Designing a minibinder against a C-type lectin domain-containing protein from Percomorphaceae

Target sequence: MRRLTVMALVCAIMILARADAETQPVKTPTSCPSDWTGINGRCFQYVQAALTWAEAEKKCLSMGANLASVHSANEYLEIQMIISRVTKGFGRTWLGGTDCQKEGVWLWSDGTPFDYHHCGKFDNRWWREHCLQMNFGENKCWNDVRCSRKLPAVCAKNP

Starting binder sequence: DLLEAAKNYMVRNWRRVGVSEEVISRFQNLSDEELAQFSLKIIKKSKQIASLPTKDERFKFAGVQLEMFLPEKDQ

The predicted pose of the binder on its target:
């Protein structure tokens, strides 16, 4: 038992501790207002109120922001850490993605390119699931859902 | 003790990347079986981990996986 545990943990460490990939540009710390978290040059805030997607977008707009776009696995992870810090869990949460204009054509409400795809499958062939949530299912992947669902949200804005 | 050294290595890296002391304490109190189950979860996600180019990102990911692995207390 103990030897198998040691072997498994050491294997996990080797996966985690492997050499860094090709050098990334040095990231400058993001300056954000109080209660906003800096990630990759943008500021993020969790909004706990359960709102429809459109209501959540309007709420973010009132704060000078949009529902958050996600452009890398690192950003998705950092947003999950914000949610965990605030709620002590990983609940379903609105992002700024929608394909309401044309099914299967995903756009961010903040106008940035939809250039990243996190894990999960979208199934909206005959359902009205045109809005993007994060933290869906056991693996906490992103997923399309009815835009009328009421969820908390993450807002993002430029510093 | 090798097991304790391996656990301490995880803890040092998680502290460096900002995992809470509450979560770290719960990790340190895992049974050998639970620790093996968590370790296997990390191994199973090796492809996802490989997509994270820095050690800090990989340890942040493992911290999130630990929080998901730990039982959530009703509130």
């Amino acid at each position: 038992m103990r030897r198998l545990t040691v072997m498994a943990l050491v294997c996990a460490i080797m996966i985690l501790a492997r050499a860094d990939a090709e050098t990334q540009p040095v990231k400058t710390p993001t300056s954000c207002p109080s209660d906003w978290t800096g990630i990759n040059g943008r500021c993020f805030q969790y909004v706990q109120a359960a709102l429809t997607w459109a209501e959540a977008e309007k709420k973010c707009l009132s704060m000078g922001a949009n529902l958050a776009s996600v452009h890398s696995a690192n950003e998705y992870l950092e947003i999950q850490m914000i949610i965990s810090r605030v709620t002590k869990g990983f609940g379903r949460t609105w992002l700024g993605g929608t394909d309401c204009q044309k099914e299967g054509v995903w756009l961010w409400s903040d106008g940035t390119p939809f250039d990243y795809h996190h894990c999960g499958k979208f199934d909206n062939r005959w359902w009205r699931e045109h809005c993007l949530q994060m933290n869906f299912g056991e693996n906490k992947c992103w997923n399309d859902v009815r835009c009328s669902r009421k969820l908390p949200a993450v807002c993002a804005k430029n510093p | 003790d090798l097991l304790e050294a391996a656990k301490n290595y995880m803890v040092r890296n998680w502290r460096r990347v900002g995992v809470s002391e509450e979560v770290i304490s719960r990790f340190q109190n895992l049974s050998d079986e639970e620790l093996a189950q968590f370790s296997l979860k990390i191994i199973k996600k090796s492809k996802q981990i490989a997509s994270l180019p820095t050690k800090d990102e990989r340890f942040k990911f493992a911290g999130v996986q630990l929080e998901m692995f730990l039982p959530e207390k009703d509130q």

All structures and outcomes here were computed by a structure prediction model, not measured, and real binding may differ.

Round 1 made S39V + R58Y + V64L + M68K in the starting binder, the first template. S39 had touched target A8, V64 target L77 and F90, and M68 target F90 and K140. R58 had formed a salt bridge with target D20 and hydrogen bonds to the backbone of L16 and R18. The variant scored far below the template and was dropped. It could not be placed reliably on the target. Tyrosine cannot supply arginine's charge, a plausible cause, but no single mutation could be blamed.

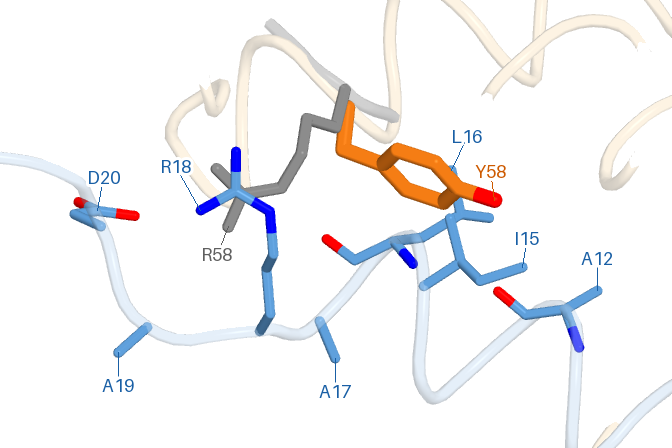
R58Y laid onto the earlier pose near target L16, R18 and D20, with the old side chain gray, the new one orange and target residues blue. Dashes in these pictures mark polar contacts in a single prediction; only those that persist from model to model count as bonds in the text.

Round 2 tried E67→M, in the binder's fourth helix, where glutamate had hydrogen-bonded to target S84 and rested against F90. The change was predicted to be neutral and was not kept. Methionine held F90 but lost the hydrogen bond, suggesting that this bond added little or that nonpolar contact made up for it.

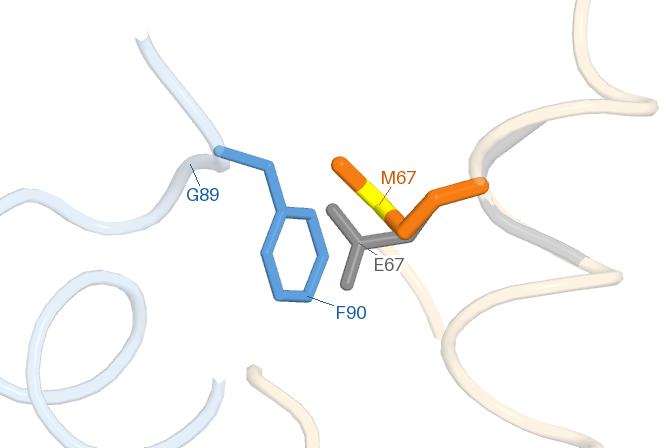
E67→M beside target G89 and F90, with the old binder laid onto the new pose.

In round 3, P71→E replaced a binder loop residue that had no consistent contact with the target. It scored level with the template, which stayed. The glutamate only grazed target K88, G89 and F90, probably too loosely for its charge to matter.

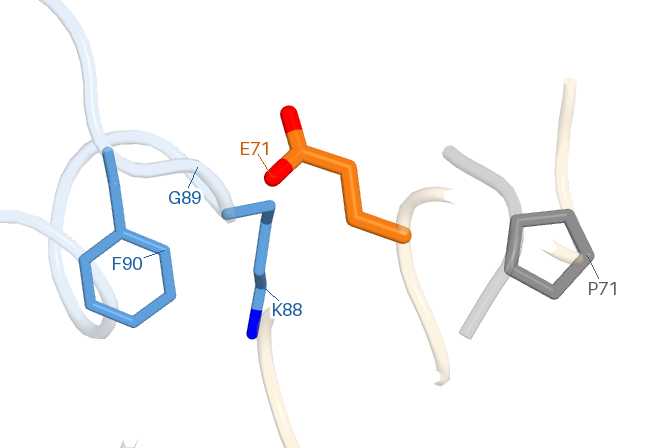
P71→E near target K88, G89 and F90.

Round 4 combined M10→L + K45→L + K55→F + V64→W. Binder M10 had touched target L9, I13 and L16, K45 had hydrogen-bonded to target N139, K55 had made a backbone hydrogen bond to target D20, and V64 had met target L77 and F90. The set was expected to hurt and was discarded. F55 kept the backbone bond and added target A17, but L10 lost L16, and neither L45 nor W64 held a steady contact. Tryptophan may have been too bulky for its site, although the losses could not be separated.

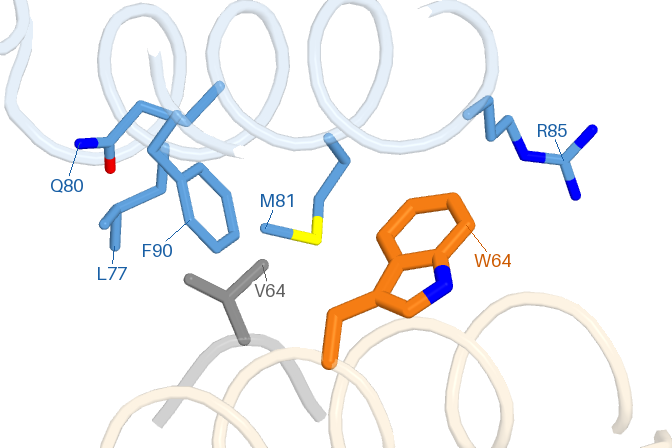
V64→W with target L77, Q80, M81 and F90.

Round 5 made L35→D in the binder's third helix, where leucine had lain against target T5 and L9. This was computed to be favorable and became the template. Aspartate only brushed T5, so its own contacts did not explain the gain. Elsewhere, binder L3 reached T5, K60 gained a hydrogen bond to target N74, and E57 moved its bond to that residue's backbone, hinting at a small shift in the pose.

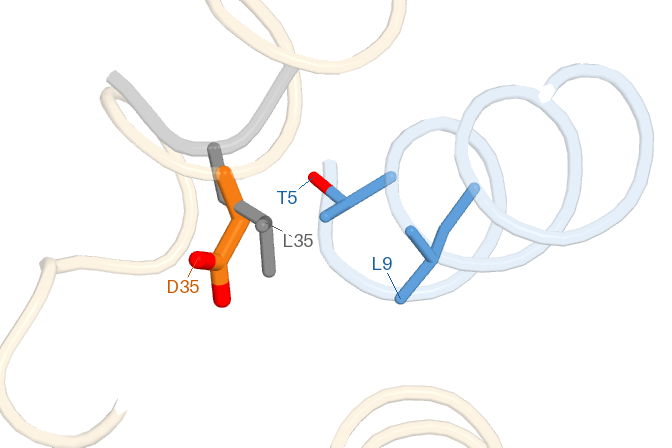
L35→D beside target T5 and L9.

Round 6 tested D32→Q at the start of the same helix. The aspartate had formed a salt bridge with target R2 and a backbone hydrogen bond to T5. The variant was predicted to bind more weakly and was set aside. Glutamine kept the backbone bond and still touched R2, but being uncharged it lost the salt bridge, the likely cost.

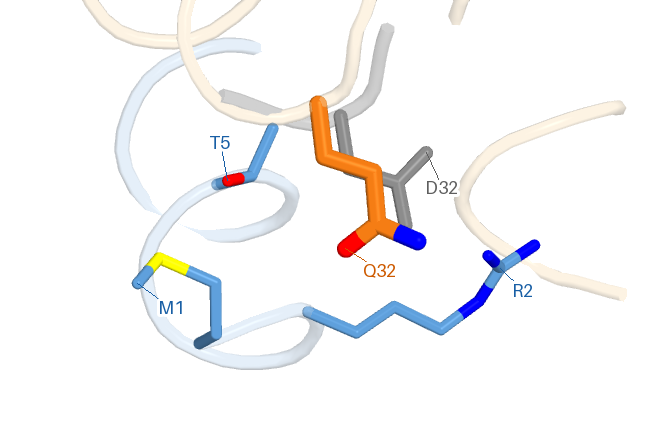
D32→Q with target M1, R2 and T5.

In round 7, E67→D shortened the binder side chain that contacted target S84 and F90. It scored above the template and was carried forward. Aspartate gave up the S84 bond, stayed against F90 and formed a salt bridge with target K140. The shorter acid seemed to place its charge better.

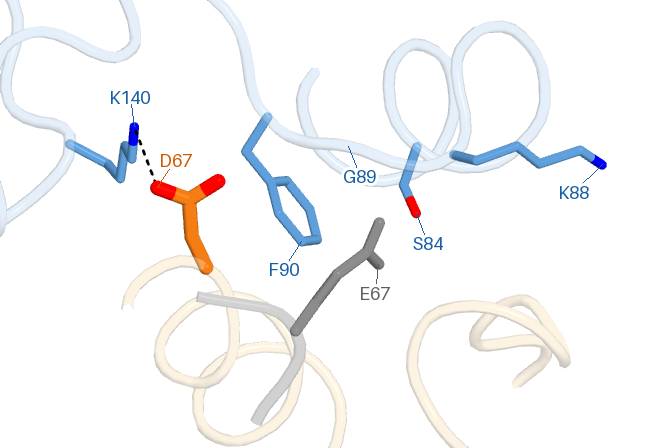
E67→D among target S84, F90 and K140.

Round 8 made E57→S in the binder's fourth helix, where glutamate had hydrogen-bonded to target N74 and leaned on L77. It was predicted to be strongly deleterious and was rejected. No dependable complex emerged, perhaps because serine was too short to reach both partners.

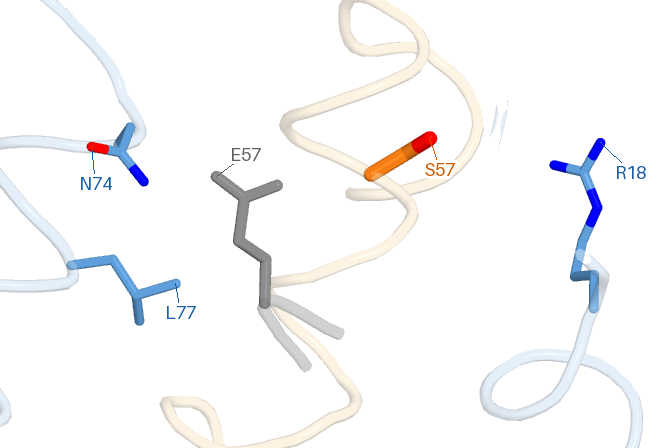
E57→S laid onto the earlier pose near target N74 and L77.

Round 9 tried K60→P, one helical turn further on. The lysine had paired with target E78 and touched M81. The mutation was expected to hurt badly, and the template stayed. The binder's placement became uncertain. Proline removes the charge and lacks the backbone NH that a helix needs, and either could have been responsible.

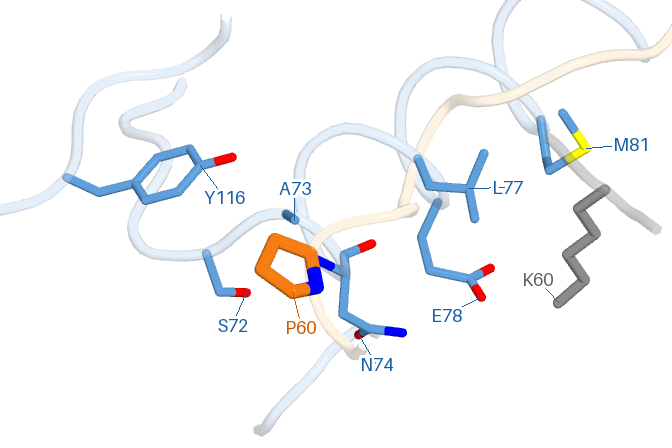
K60→P laid onto the earlier pose near target L77, E78 and M81.

Round 10 combined D35→L + A36→L + P53→K + V64→I. Binder D35 and A36 had touched target T5, the P53 backbone had hydrogen-bonded to target A21, and V64 by then sat against target Q80, F90 and K140. The variant was predicted to bind more tightly and became the template. The restored L35 regained target L9, and L36 added L4. K53 kept the backbone bond and lay along target A21 and E22, while I64 met target L77, Q80, M81 and F90. Fuller nonpolar packing was a likely reason, but no mutation was isolated, and leucine at 35 had earlier scored below aspartate.

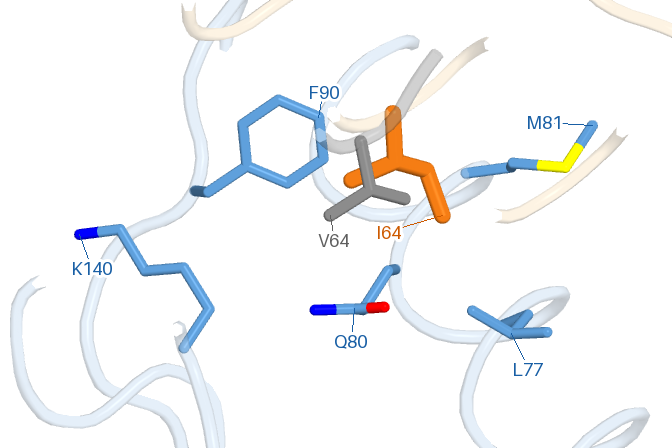
V64→I among target L77, Q80, M81 and F90.

In round 11, D67→K reversed the charge of a binder residue that, in this template, hydrogen-bonded to target S84 and touched F90. It scored far below the template and was dropped. Lysine kept both contacts, so these did not explain the fall. A positive charge may have been unwelcome near target K88 and K140, and the salt bridge from binder E22 to K88 also disappeared.

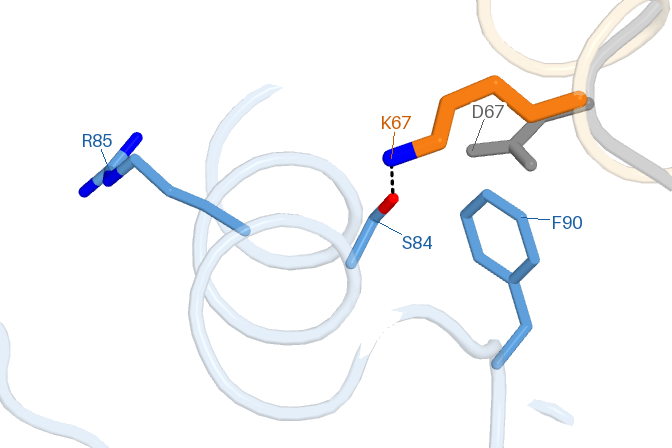
D67→K with target S84, R85 and F90.

Round 12 made E22→Q in the binder's second helix, at the glutamate that paired with target K88. The effect was computed to be neutral, and glutamate was retained. Glutamine made only glancing contact with K88, so that salt bridge appeared dispensable.

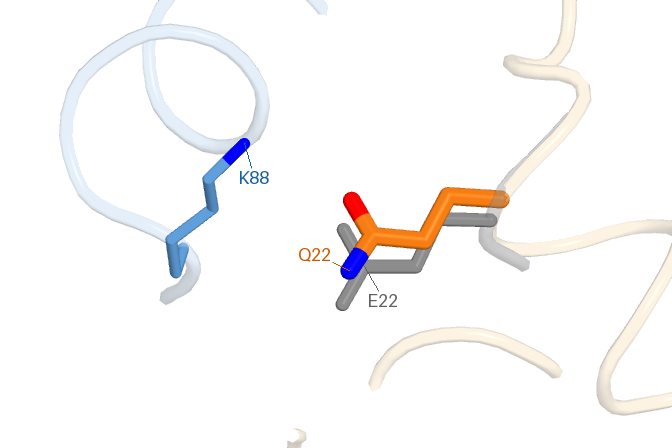
Binder E22→Q near target K88.

Round 13 tested D67→M, again at the binder residue facing target S84 and F90. It was predicted to be deleterious and was not adopted. Methionine kept only F90. Since it had matched glutamate in round 2, the advantage seemed to belong to the short aspartate and not to any acid.

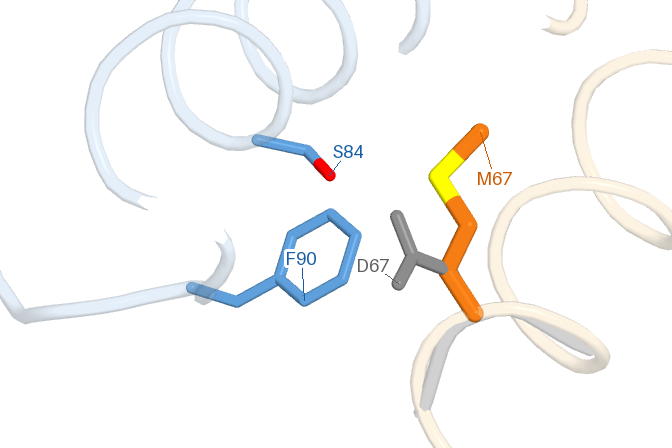
D67→M beside target S84 and F90.

In round 14, E33→Y altered a residue of the binder's third helix that touched target M1. It scored about the same as the template and was not kept. Tyrosine also touched M1, and its ring apparently gained nothing at this end of the target chain.

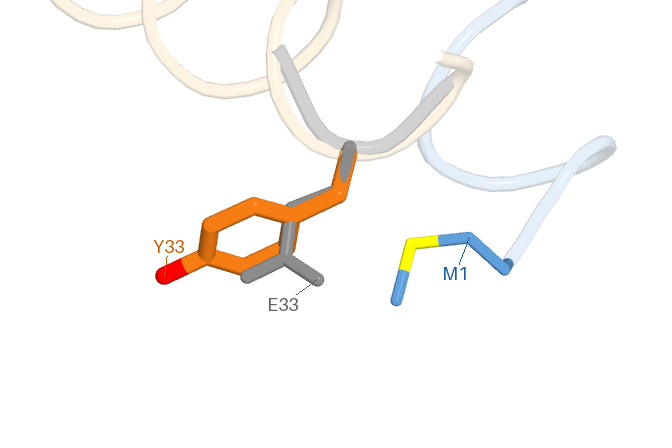
E33→Y next to target M1.

Round 15 made L3→I + A6→K + S39→E + M68→F. Binder L3 had contacted target R2 and V6, A6 target L9, S39 target A8, and M68 target F90 and K140. The set was computed to be highly unfavorable and was discarded. It gave no trustworthy binding mode. Long charged side chains at 6 and 39 would probably suit the target's nonpolar first helix poorly, though neither was tested alone.

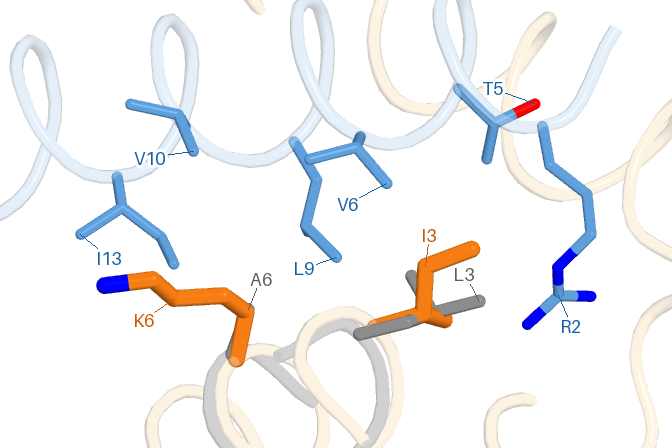
L3→I + A6→K facing target R2, V6 and L9.

Round 16 tried M68→S, at the binder methionine lying against target F90 and K140. The variant was predicted to bind much more weakly, so methionine stayed. Serine still touched K140 and hydrogen-bonded to the backbone of target E138, but it lost F90. A small polar group seemed a poor substitute for nonpolar contact with that ring.

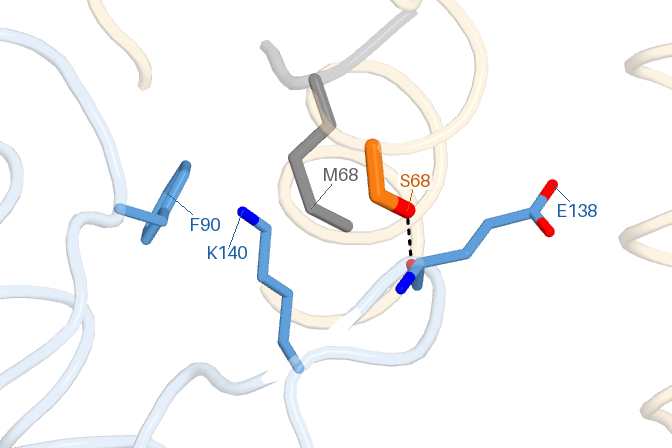
M68→S with target F90, E138 and K140.

In round 17, K53→N changed the binder loop residue that bonded to the backbone of target A21 and lay along target A21 and E22. It scored far below the template and was rejected. Asparagine merely skimmed target D20, and binder T54 lost target Q24. Proline had also held the backbone bond, so the loop's shape may have mattered more than lysine's charge.

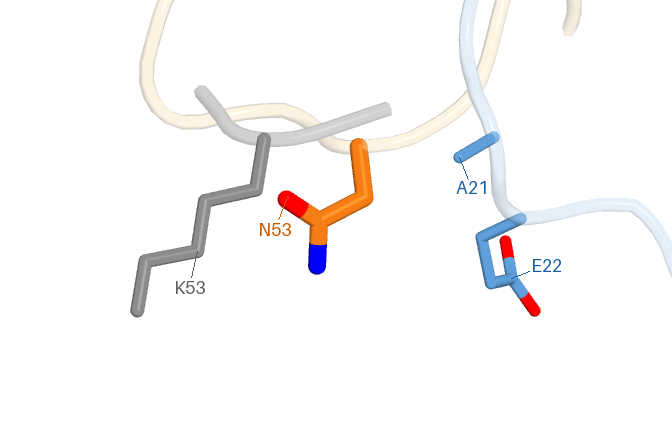
K53→N near target A21 and E22.

Round 18 made E57→P, where the binder glutamate had hydrogen-bonded to the backbone of target N74 and touched N74 and L77. It was expected to hurt severely and was dropped. As with serine, the binder had no reliable position. Both replacements lacked glutamate's reach, and proline may also have disturbed the helix.

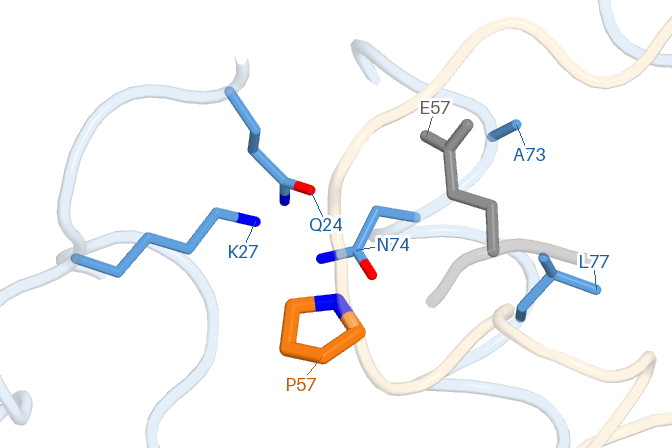
E57→P laid onto the earlier pose near target N74 and L77.

Round 19 tested I42→F in the binder's third helix, where isoleucine sat against target A12 and L16. It was predicted to be strongly deleterious and was not kept. Phenylalanine touched the same residues, but binder S46 lost target I15 and I49 lost L16. The larger ring probably pushed the helices apart.

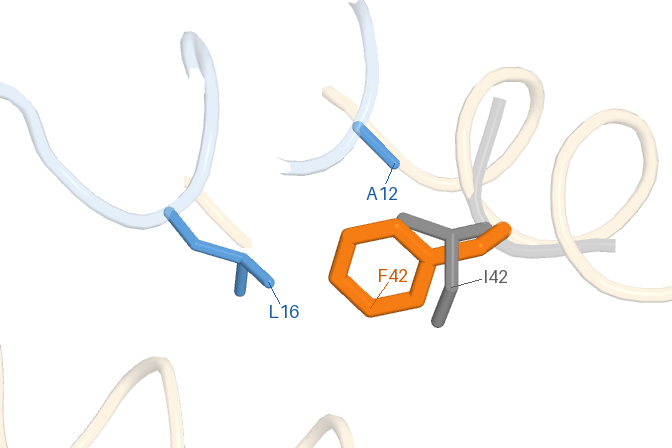
I42→F against target A12 and L16.

The best design was the round 10 template, which scored far above the start and had a confidently predicted interface. Its net changes were A36→L + P53→K + V64→I + E67→D.

Final binder sequence: DLLEAAKNYMVRNWRRVGVSEEVISRFQNLSDEELLQFSLKIIKKSKQIASLKTKDERFKFAGIQLDMFLPEKDQ

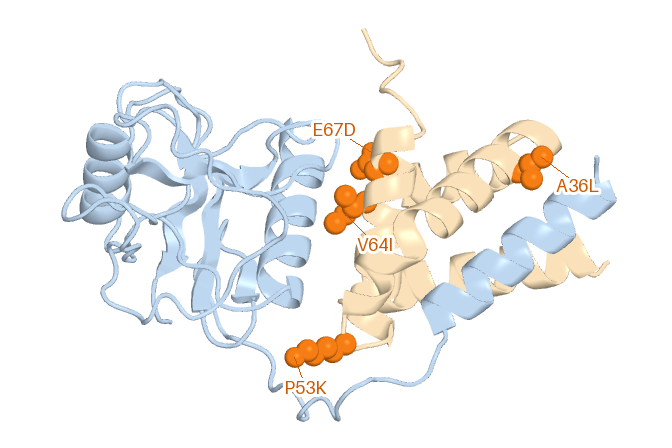
The whole final complex, with the target pale blue, the binder pale orange and side chains that differ from the start as orange spheres.

Overall, the predictions favored close nonpolar packing along the target's first helix, from L4 to L16, using binder M10, L36, I42, I43 and I49, with small residues at 6 and 39. Position 35 accepted either leucine or aspartate. On the target patch formed by L77, M81 and F90, they favored medium nonpolar side chains, as in binder I64 and M68, with a short acid at 67.

Around these patches, the best models paired binder D32 with target R2, R58 with target D20, E57 with target N74 and K60 with target E78, and held the backbone of binder 53 against target A21. Support was firmest for residues tested alone, while binder 22, 33 and 71 tolerated the changes tried. The predictions argued against an aromatic ring at 42, proline at 57 or 60, serine at 57 or 68, asparagine at 53, loss of the charge at 32 and a positive charge at 67.